# Fitting an antibody to the YchF TGS domain

The starting design is an antibody Fv set against the TGS domain of the ribosome-binding ATPase YchF from Buchnera aphidicola subsp. Baizongia pistaciae.

Target sequence: NLITFFTAGKKEVHAWTTTNNLFIFQSVKCIHTDLSKGFIRAQVISYDDFIKYKGEKRSKELGKIRIEGKRYVICDGDIIHVLY

Starting design: VH: EVQLLESGGGLVQPGGSLRLSCAASGFTFGEYEMSWVRQAPGKGLEWVSSINGYTGRTYYADSVKGRFTISRDNSKNTLYLQMNSLRAEDTAVYYCARESIDRDVGGGALDVWGQGTTVTVSS VL: QAVLTQPASLSASPGASASLTCTLRSGINVGDYYIYWYQQKPGSPPQYLLRYLSDSDKQQGSGVPSRFSGSKDASANAGILLISGLQSEDEADYYCMILHNTADVFGGGTKLTVL

Computed backbone of the complex, before any changes:
């Protein structure tokens, strides 16, 4: 049972695949290995909303971006922008 | 001057209900995840419940699931804990705490705490 | 088995150092967790001290003196709070905390006595 999620920077997107849902706080280490600061919170768009509203920009315009904290469990297809 | 002030504690019989409130001031309440943490007399700290400020998503310790409900009213800068089906083991000081989003302090830290409100569950 | 284990008490002299341990149970690895530390004096709410993931990812609470620092002992699977230059006001209960799954999990606390 694989899930795939995406982390987005200004000009870069990375895909991650794992056999389990990840607790976002525990995965931050991998995402931010090059940064001196840890996880604060994240902007999340579900895969369904991303597809339904045809992209990140449109999803933001329609208010489909969520601000999630340390306890969030990453879902298959999530597009995540970590705020630090 | 960030402040959290709990109220609503008291003496209640087992099986009873009580609603705690936490008034927040000095910060933009809706941006912060808020938590309840309790401490039984002479015992350590136990996380009870948290609620996200943006999404309203809630989280509960196994010991309180189905009995306690966390909620918030961002227009009133107030956090709530509805406690039903109370048991003797729920006797504790209940603290309201704010979860830091400051990168210099460290995200996820419970960086501001109230003074607590005492709940006693006794026949 | 408790997720976090702390010794119940520790004593140290003024001016000395105290090393407070927070041991994670088997099956979870201290290297994967921010270890948060809190101080609580009698009759008062807890106060946040610091968190530690690694030497390159650690943060100090507002106004917390630099003589409080965090580290880890990987071989013991433990987080460590080091308090150097102990002062009488450092006498308090100290709690470690991690986010385990969706829960904030506290250790049982260590009562530090400054003799």
């Amino acid at each position: 049972n694989l899930i795939t999620f995406f982390t987005a920077g200004k000009k870069e997107v990375h895909a991650w695949t794992t056999t389990n849902n990840l607790f976002i706080f525990q995965s931050v280490k991998c995402i931010h290995t090059d940064l001196s600061k840890g996880f604060i919170r994240a902007q999340v768009i579900s895969y369904d909303d991303f597809i339904k509203y045809k992209g990140e920009k449109r999803s933001k315009e329609l208010g489909k971006i969520r601000i999630e904290g340390k306890r969030y469990v990453i879902c298959d297809g999530d597009i995540i922008h970590v705020l630090y | 001057e960030v402040q959290l002030l709990e109220s609503g504690g008291g003496l209640v019989q087992p099986g009873g209900s009580l609603r705690l409130s936490c008034a927040a001031s000095g910060f933009t309440f809706g941006e912060y995840e808020m938590s309840w943490v309790r401490q039984a007399p002479g015992k350590g700290l136990e996380w009870v419940s948290s609620i996200n400020g943006y999404t309203g998503r809630t989280y509960y310790a196994d010991s309180v699931k189905g009995r306690f409900t966390i909620s918030r009213d961002n227009s009133k800068n107030t956090l709530y804990l509805q406690m039903n089906s109370l048991r003797a083991e729920d006797t504790a000081v209940y603290y309201c705490a704010r979860e830091s989003i400051d990168r210099d302090v460290g995200g996820g830290a419970l960086d501001v705490w109230g003074q607590g409100t005492t709940v006693t569950v006794s026949s | 088995q408790a997720v976090l284990t702390q010794p119940a008490s520790l004593s140290a002299s003024p001016g000395a150092s105290a090393s407070l341990t927070c041991t994670l149970r088997s099956g979870i690895n201290v290297g994967d967790y921010y270890i948060y530390w809190y101080q609580q004096k009698p009759g008062s709410p807890p106060q946040y001290l610091l968190r530690y993931l690694s030497d390159s990812d650690k943060q100090q609470g507002s106004g917390v003196p630099s003589r409080f620092s965090g580290s880890k002992d990987a071989s013991a699977n433990a987080g460590i709070l080091l308090i150097s230059g102990l002062q009488s006001e450092d006498e308090a209960d100290y709690y470690c905390m991690i986010l385990h799954n969706t829960a904030d999990v506290f250790g049982g606390g260590t009562k530090l006595t400054v003799l």

H: and L: mark the binder's heavy and light chains, and unprefixed residues belong to the target. Numbering runs sequentially along each chain. All structures here are computed, so every effect on binding is a prediction rather than a measurement.

The acidic H:E33, H:E99 and L:D104 form salt bridges with R71, and the latter two also reach K70. Nearby, L:Y34, L:Y36 and L:L99 rest against F25. Each design is compared with the parent sequence, the best so far.

## CDR-H2 and CDR-L2

H:Y59 lies against R71. Should we worry that H:Y59E might wreck binding?

Result: Yes, binding is predicted to worsen sharply, and no reliable pose emerges. This particular sequence may depend on the ring's packing, which an opposite charge does not replace here.

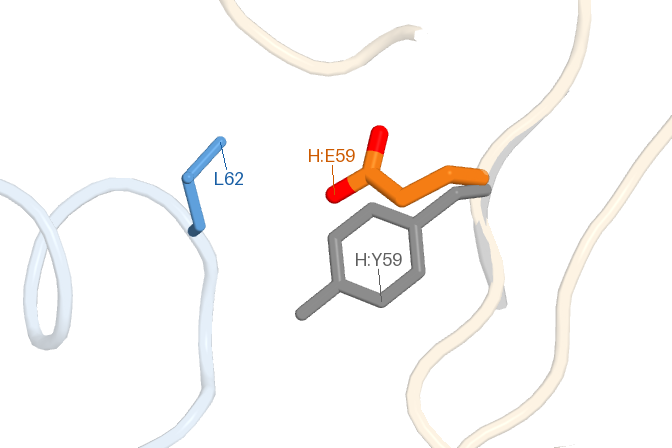
H:Y59E near L62, with the old binder laid onto the new pose, the old side chain gray, the new orange and target residues blue. In every panel, a dashed line is a polar contact in that particular model; only those that persist from model to model count as bonds in the text.

H:N52 hydrogen-bonds to the backbone of I67. Would you expect H:N52K to loosen the binder's hold?

Result: Yes, the predicted hold loosens greatly, leaving the binder's placement uncertain. Lysine is probably too long to reproduce that bond, and it brings positive charge toward a basic surface.

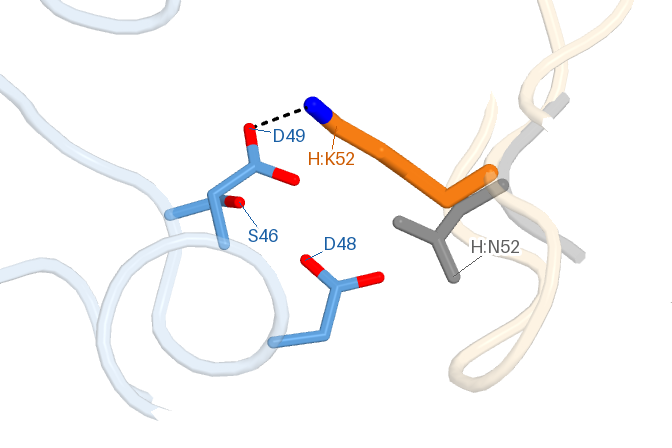
H:N52K with S46, D48 and D49, the old binder overlaid on the new pose.

L:L53 has no steady contact with the target. Does L:L53F make a weaker binder?

Result: Not weaker; predicted to be stronger, in fact. The ring lies against K29, which also gains a salt bridge with L:D57, while H:I101 leaves R41. Phenylalanine plausibly supports the lysine's hydrocarbon stem. The substitution joins the parent sequence.

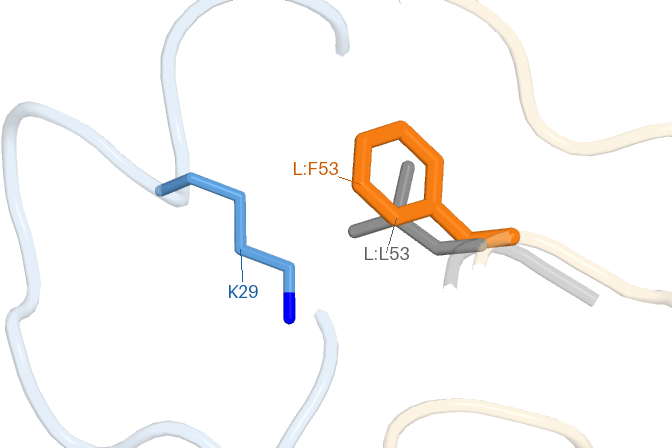
L:L53F beside K29.

## CDR-H3 and the surrounding loops

H:I101 touches I40, while L:T102 touches F23 and R71 and bonds to R71 through its backbone. Is there cause to fear for binding with H:I101N + L:T102S?

Result: No, the pair is predicted to enhance it, and both carry forward. The pose shifts: H:N101 grazes K70, L:S102 adds a hydrogen bond to R71's backbone, and L:D32 bonds to T19, although H:N52 loses its bond to I67. The gain may come from this resettling, and neither substitution can take sole credit.

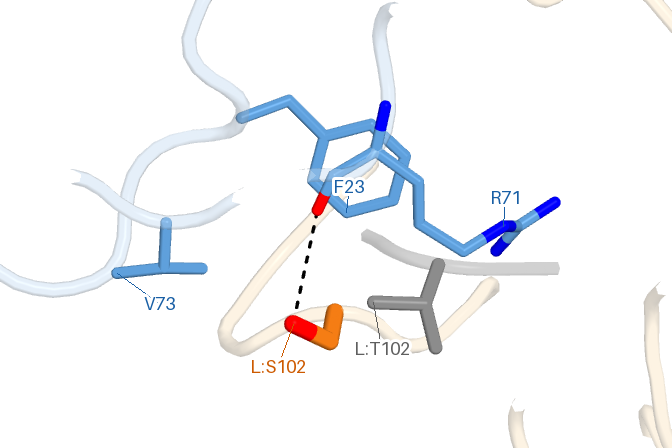
L:T102S with F23, R71 and V73.

H:R103 leans on K37, and L:Y33 on L22. Would H:R103E + L:Y33D loosen the hold?

Result: Yes, the modelled hold is far looser, with no dependable pose. Acids might seem suited to a basic target, but both old residues supply packing that shorter, negatively charged side chains probably cannot.

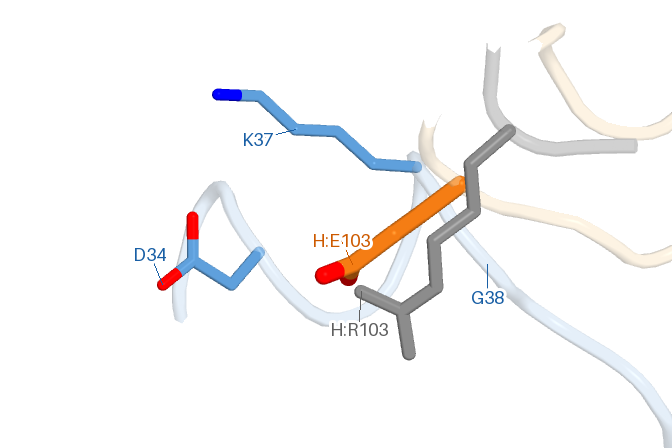
H:R103E with D34, K37 and G38.

H:N101 only brushes K70, and L:H100 sits against N21. Might H:N101W + L:H100F give a weaker binder?

Result: Yes, a much weaker one is predicted. Tryptophan reaches I40 and R41, and phenylalanine skims F23, but the H:E99 salt bridge to R71 and the L:D32 bond to T19 disappear. The added bulk may buy packing at the expense of more useful polar contacts.

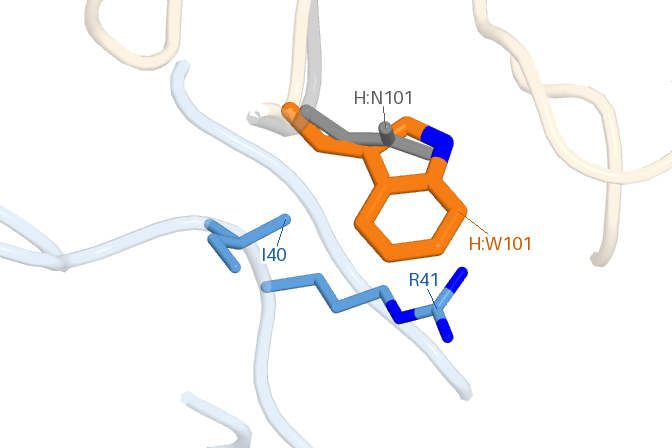
H:N101W with I40 and R41, the old binder overlaid on the new pose.

H:Y59 and L:Y33 rest on R71 and L22, respectively. Should H:Y59D + L:Y33V worry us?

Result: Yes, binding is predicted to fall steeply, and no convincing pose forms. Replacing both rings with short side chains likely removes too much packing, though their shares cannot be separated.

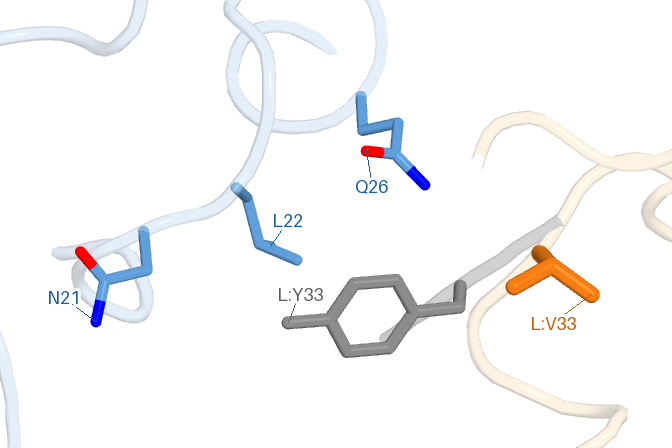
L:Y33V with N21, L22 and Q26.

## CDR-L3 and the light-chain face

H:G30 makes no lasting target contact, while L:H100 meets N21. Do you expect H:G30S + L:H100Y to loosen the hold?

Result: No, the predicted hold is about the same, and the parent sequence stays. H:S30 still finds no steady partner, and tyrosine keeps the N21 contact, apparently standing in for histidine. L:Y34 trades its F25 packing and Q26 bond for a bond to K29.

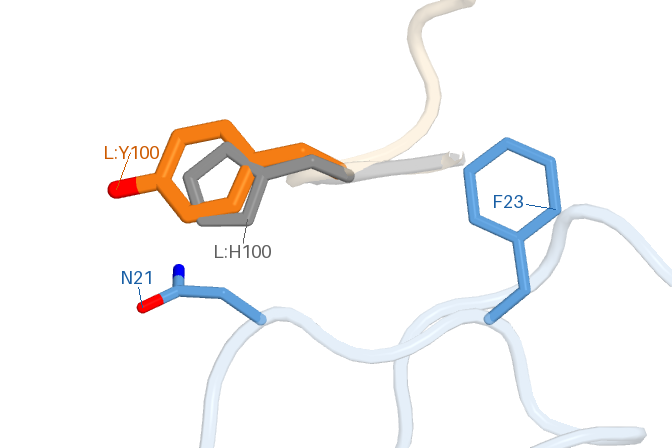
L:H100Y with N21 and F23.

L:N101 touches N21 and pairs with it backbone to backbone, while L:S102 hydrogen-bonds to R71. Is the binder weaker with L:N101L + L:S102Y?

Result: Not weaker, just about equivalent in prediction, and neither substitution is kept. Leucine preserves the N21 contacts. Tyrosine loses serine's side-chain bond but keeps the backbone one and lies against Y72 and V73. These positions may tolerate change because their main chain does much of the bonding.

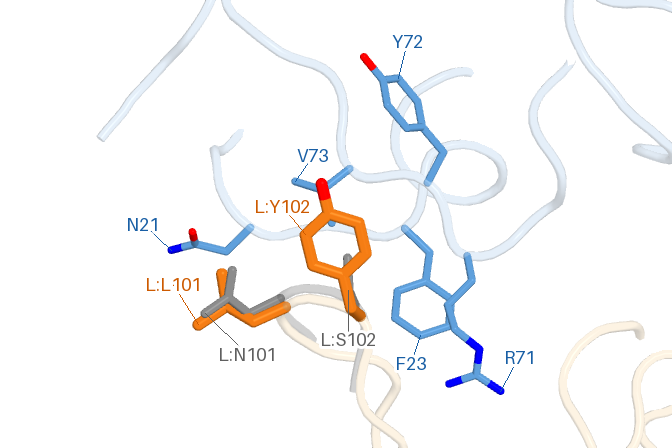
L:N101L + L:S102Y with N21, F23, R71, Y72 and V73.

L:Y33 covers L22, and L:S102 bonds to R71 through both backbone and side chain. Should we fear that L:Y33D + L:S102T harms binding?

Result: Yes, binding is predicted to worsen. The pose shifts, aspartate merely brushes F25 and Q26, and threonine keeps only the backbone bond. H:E99 also loses its salt bridge to R71. Uncovering the hydrophobic L22 is a plausible cause, consistent with the other designs lacking L:Y33, though none changes it alone.

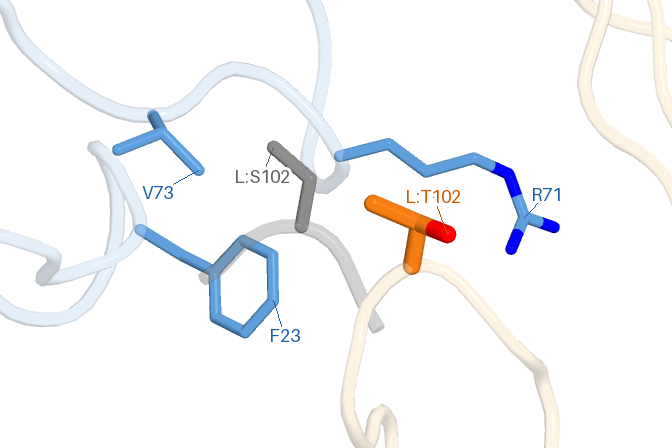
L:S102T with F23, R71 and V73.

L:D57 forms a salt bridge with K29 and touches K37. L:L99 nestles against F23 and F25, its backbone bonded to Q26. Would L:D57Q + L:L99Y slacken the hold?

Result: Yes, the predicted hold slackens greatly, without a trustworthy pose. Glutamine lacks the charge that pairs with K29, and tyrosine may crowd the phenylalanines. Either could be responsible.

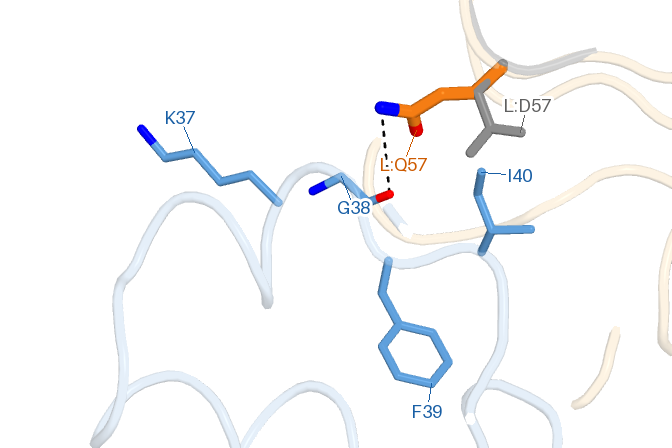
L:D57Q with K37, G38, F39 and I40, the old binder overlaid on the new pose.

## Around F25, K70 and R71

H:G107 scarcely reaches F25 and K70, and L:D104 forms a salt bridge with R71. Can you tell whether H:G107V + L:D104E weakens the binder?

Result: It is predicted to strengthen it, and this design becomes the parent sequence. Valine settles against F25 and K70, glutamate keeps the R71 bridge, and H:E33 gains one to K70. Valine may fill a gap while the longer acid adjusts the charge network, but their contributions are not isolated.

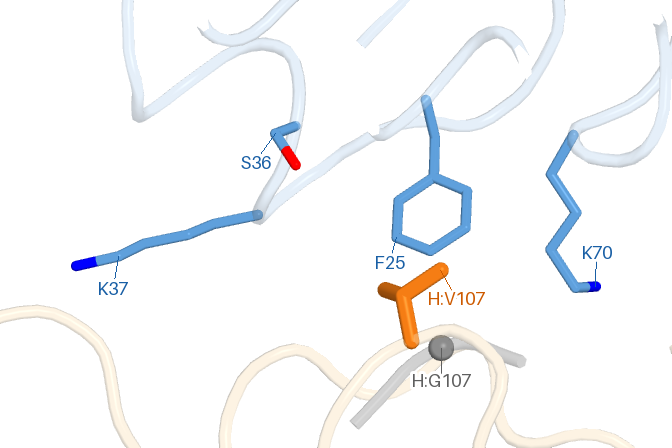
H:G107V with F25, S36, K37 and K70.

H:A109 has no steady target partner, whereas L:L99 contacts F23, F25 and Q26. Is H:A109P + L:L99G a reason for concern?

Result: Yes, binding is predicted to be far worse. Glycine only skims N21, F23 and Q26, proline gains no stable contact, and the H:E33 bridge to K70 is lost. Removing leucine probably leaves a hydrophobic hollow, and proline may also distort CDR-H3.

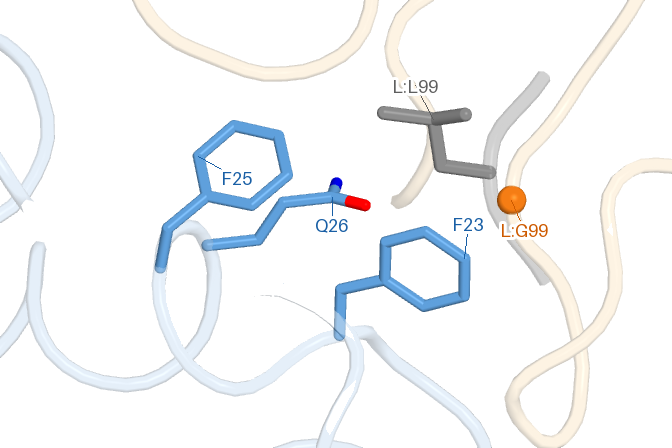
L:L99G with F23, F25 and Q26.

H:S35 lightly touches R71, and L:L99 fits against F23 and F25. Would you expect a looser hold from H:S35M + L:L99I?

Result: Yes, a far looser one is predicted, and the pose becomes uncertain. Methionine may crowd the space around R71, or isoleucine, branching closer to the backbone, may fit poorly where leucine sits.

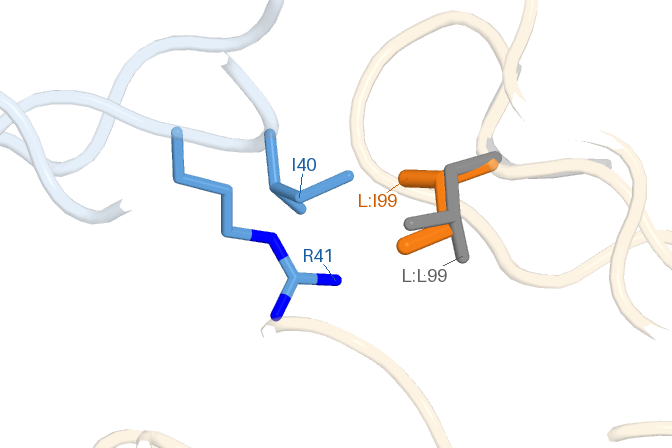
L:L99I with I40 and R41, the old binder overlaid on the new pose.

H:Y59 still lies against R71. Does H:Y59E make the present parent sequence a weaker binder?

Result: Not weaker, just roughly equivalent in prediction, so it is not kept. Glutamate rests on R71 without a salt bridge. H:E33 gains packing against R71, while H:V107 loses its packing against K70. The same substitution is very costly in the starting design, so the intervening changes may have made the ring dispensable, though the contacts do not show how.

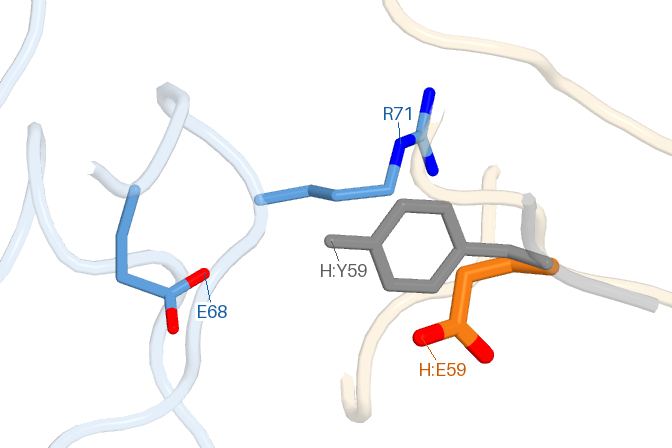
H:Y59E with E68 and R71.

## The whole interface

The best design carries H:I101N + H:G107V + L:L53F + L:T102S + L:D104E. It is predicted to bind far better than the starting design, with moderate confidence in the modelled interface.

Final design: VH: EVQLLESGGGLVQPGGSLRLSCAASGFTFGEYEMSWVRQAPGKGLEWVSSINGYTGRTYYADSVKGRFTISRDNSKNTLYLQMNSLRAEDTAVYYCARESNDRDVGVGALDVWGQGTTVTVSS VL: QAVLTQPASLSASPGASASLTCTLRSGINVGDYYIYWYQQKPGSPPQYLLRYFSDSDKQQGSGVPSRFSGSKDASANAGILLISGLQSEDEADYYCMILHNSAEVFGGGTKLTVL

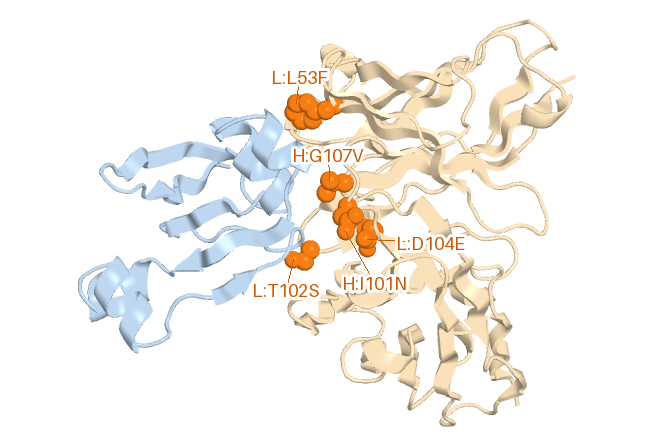
The final complex, with the target pale blue, the binder pale orange and side chains that differ from the start as orange spheres.

What, then, does this target want? The predictions favor acids at H:33, H:99 and L:104 around K70 and R71, next to hydrophobic packing from leucine at L:99 on F23 and F25 and valine at H:107 on F25. They favor phenylalanine at L:53 and aspartate at L:57 beside K29, tyrosines at L:33 and L:34 over L22 and F25, and arginines at H:57 and H:103 against E68 and K37. L:101 and L:102 accept different side chains while their backbone bonds persist.

The predictions argue against lysine at H:52 and, on evidence from paired substitutions only, against replacing L:L99, shrinking L:Y33, or placing tryptophan at H:101 or an acid at H:103. Tyrosine is the safer choice at H:59, where tolerance for glutamate depends on the rest of the binder.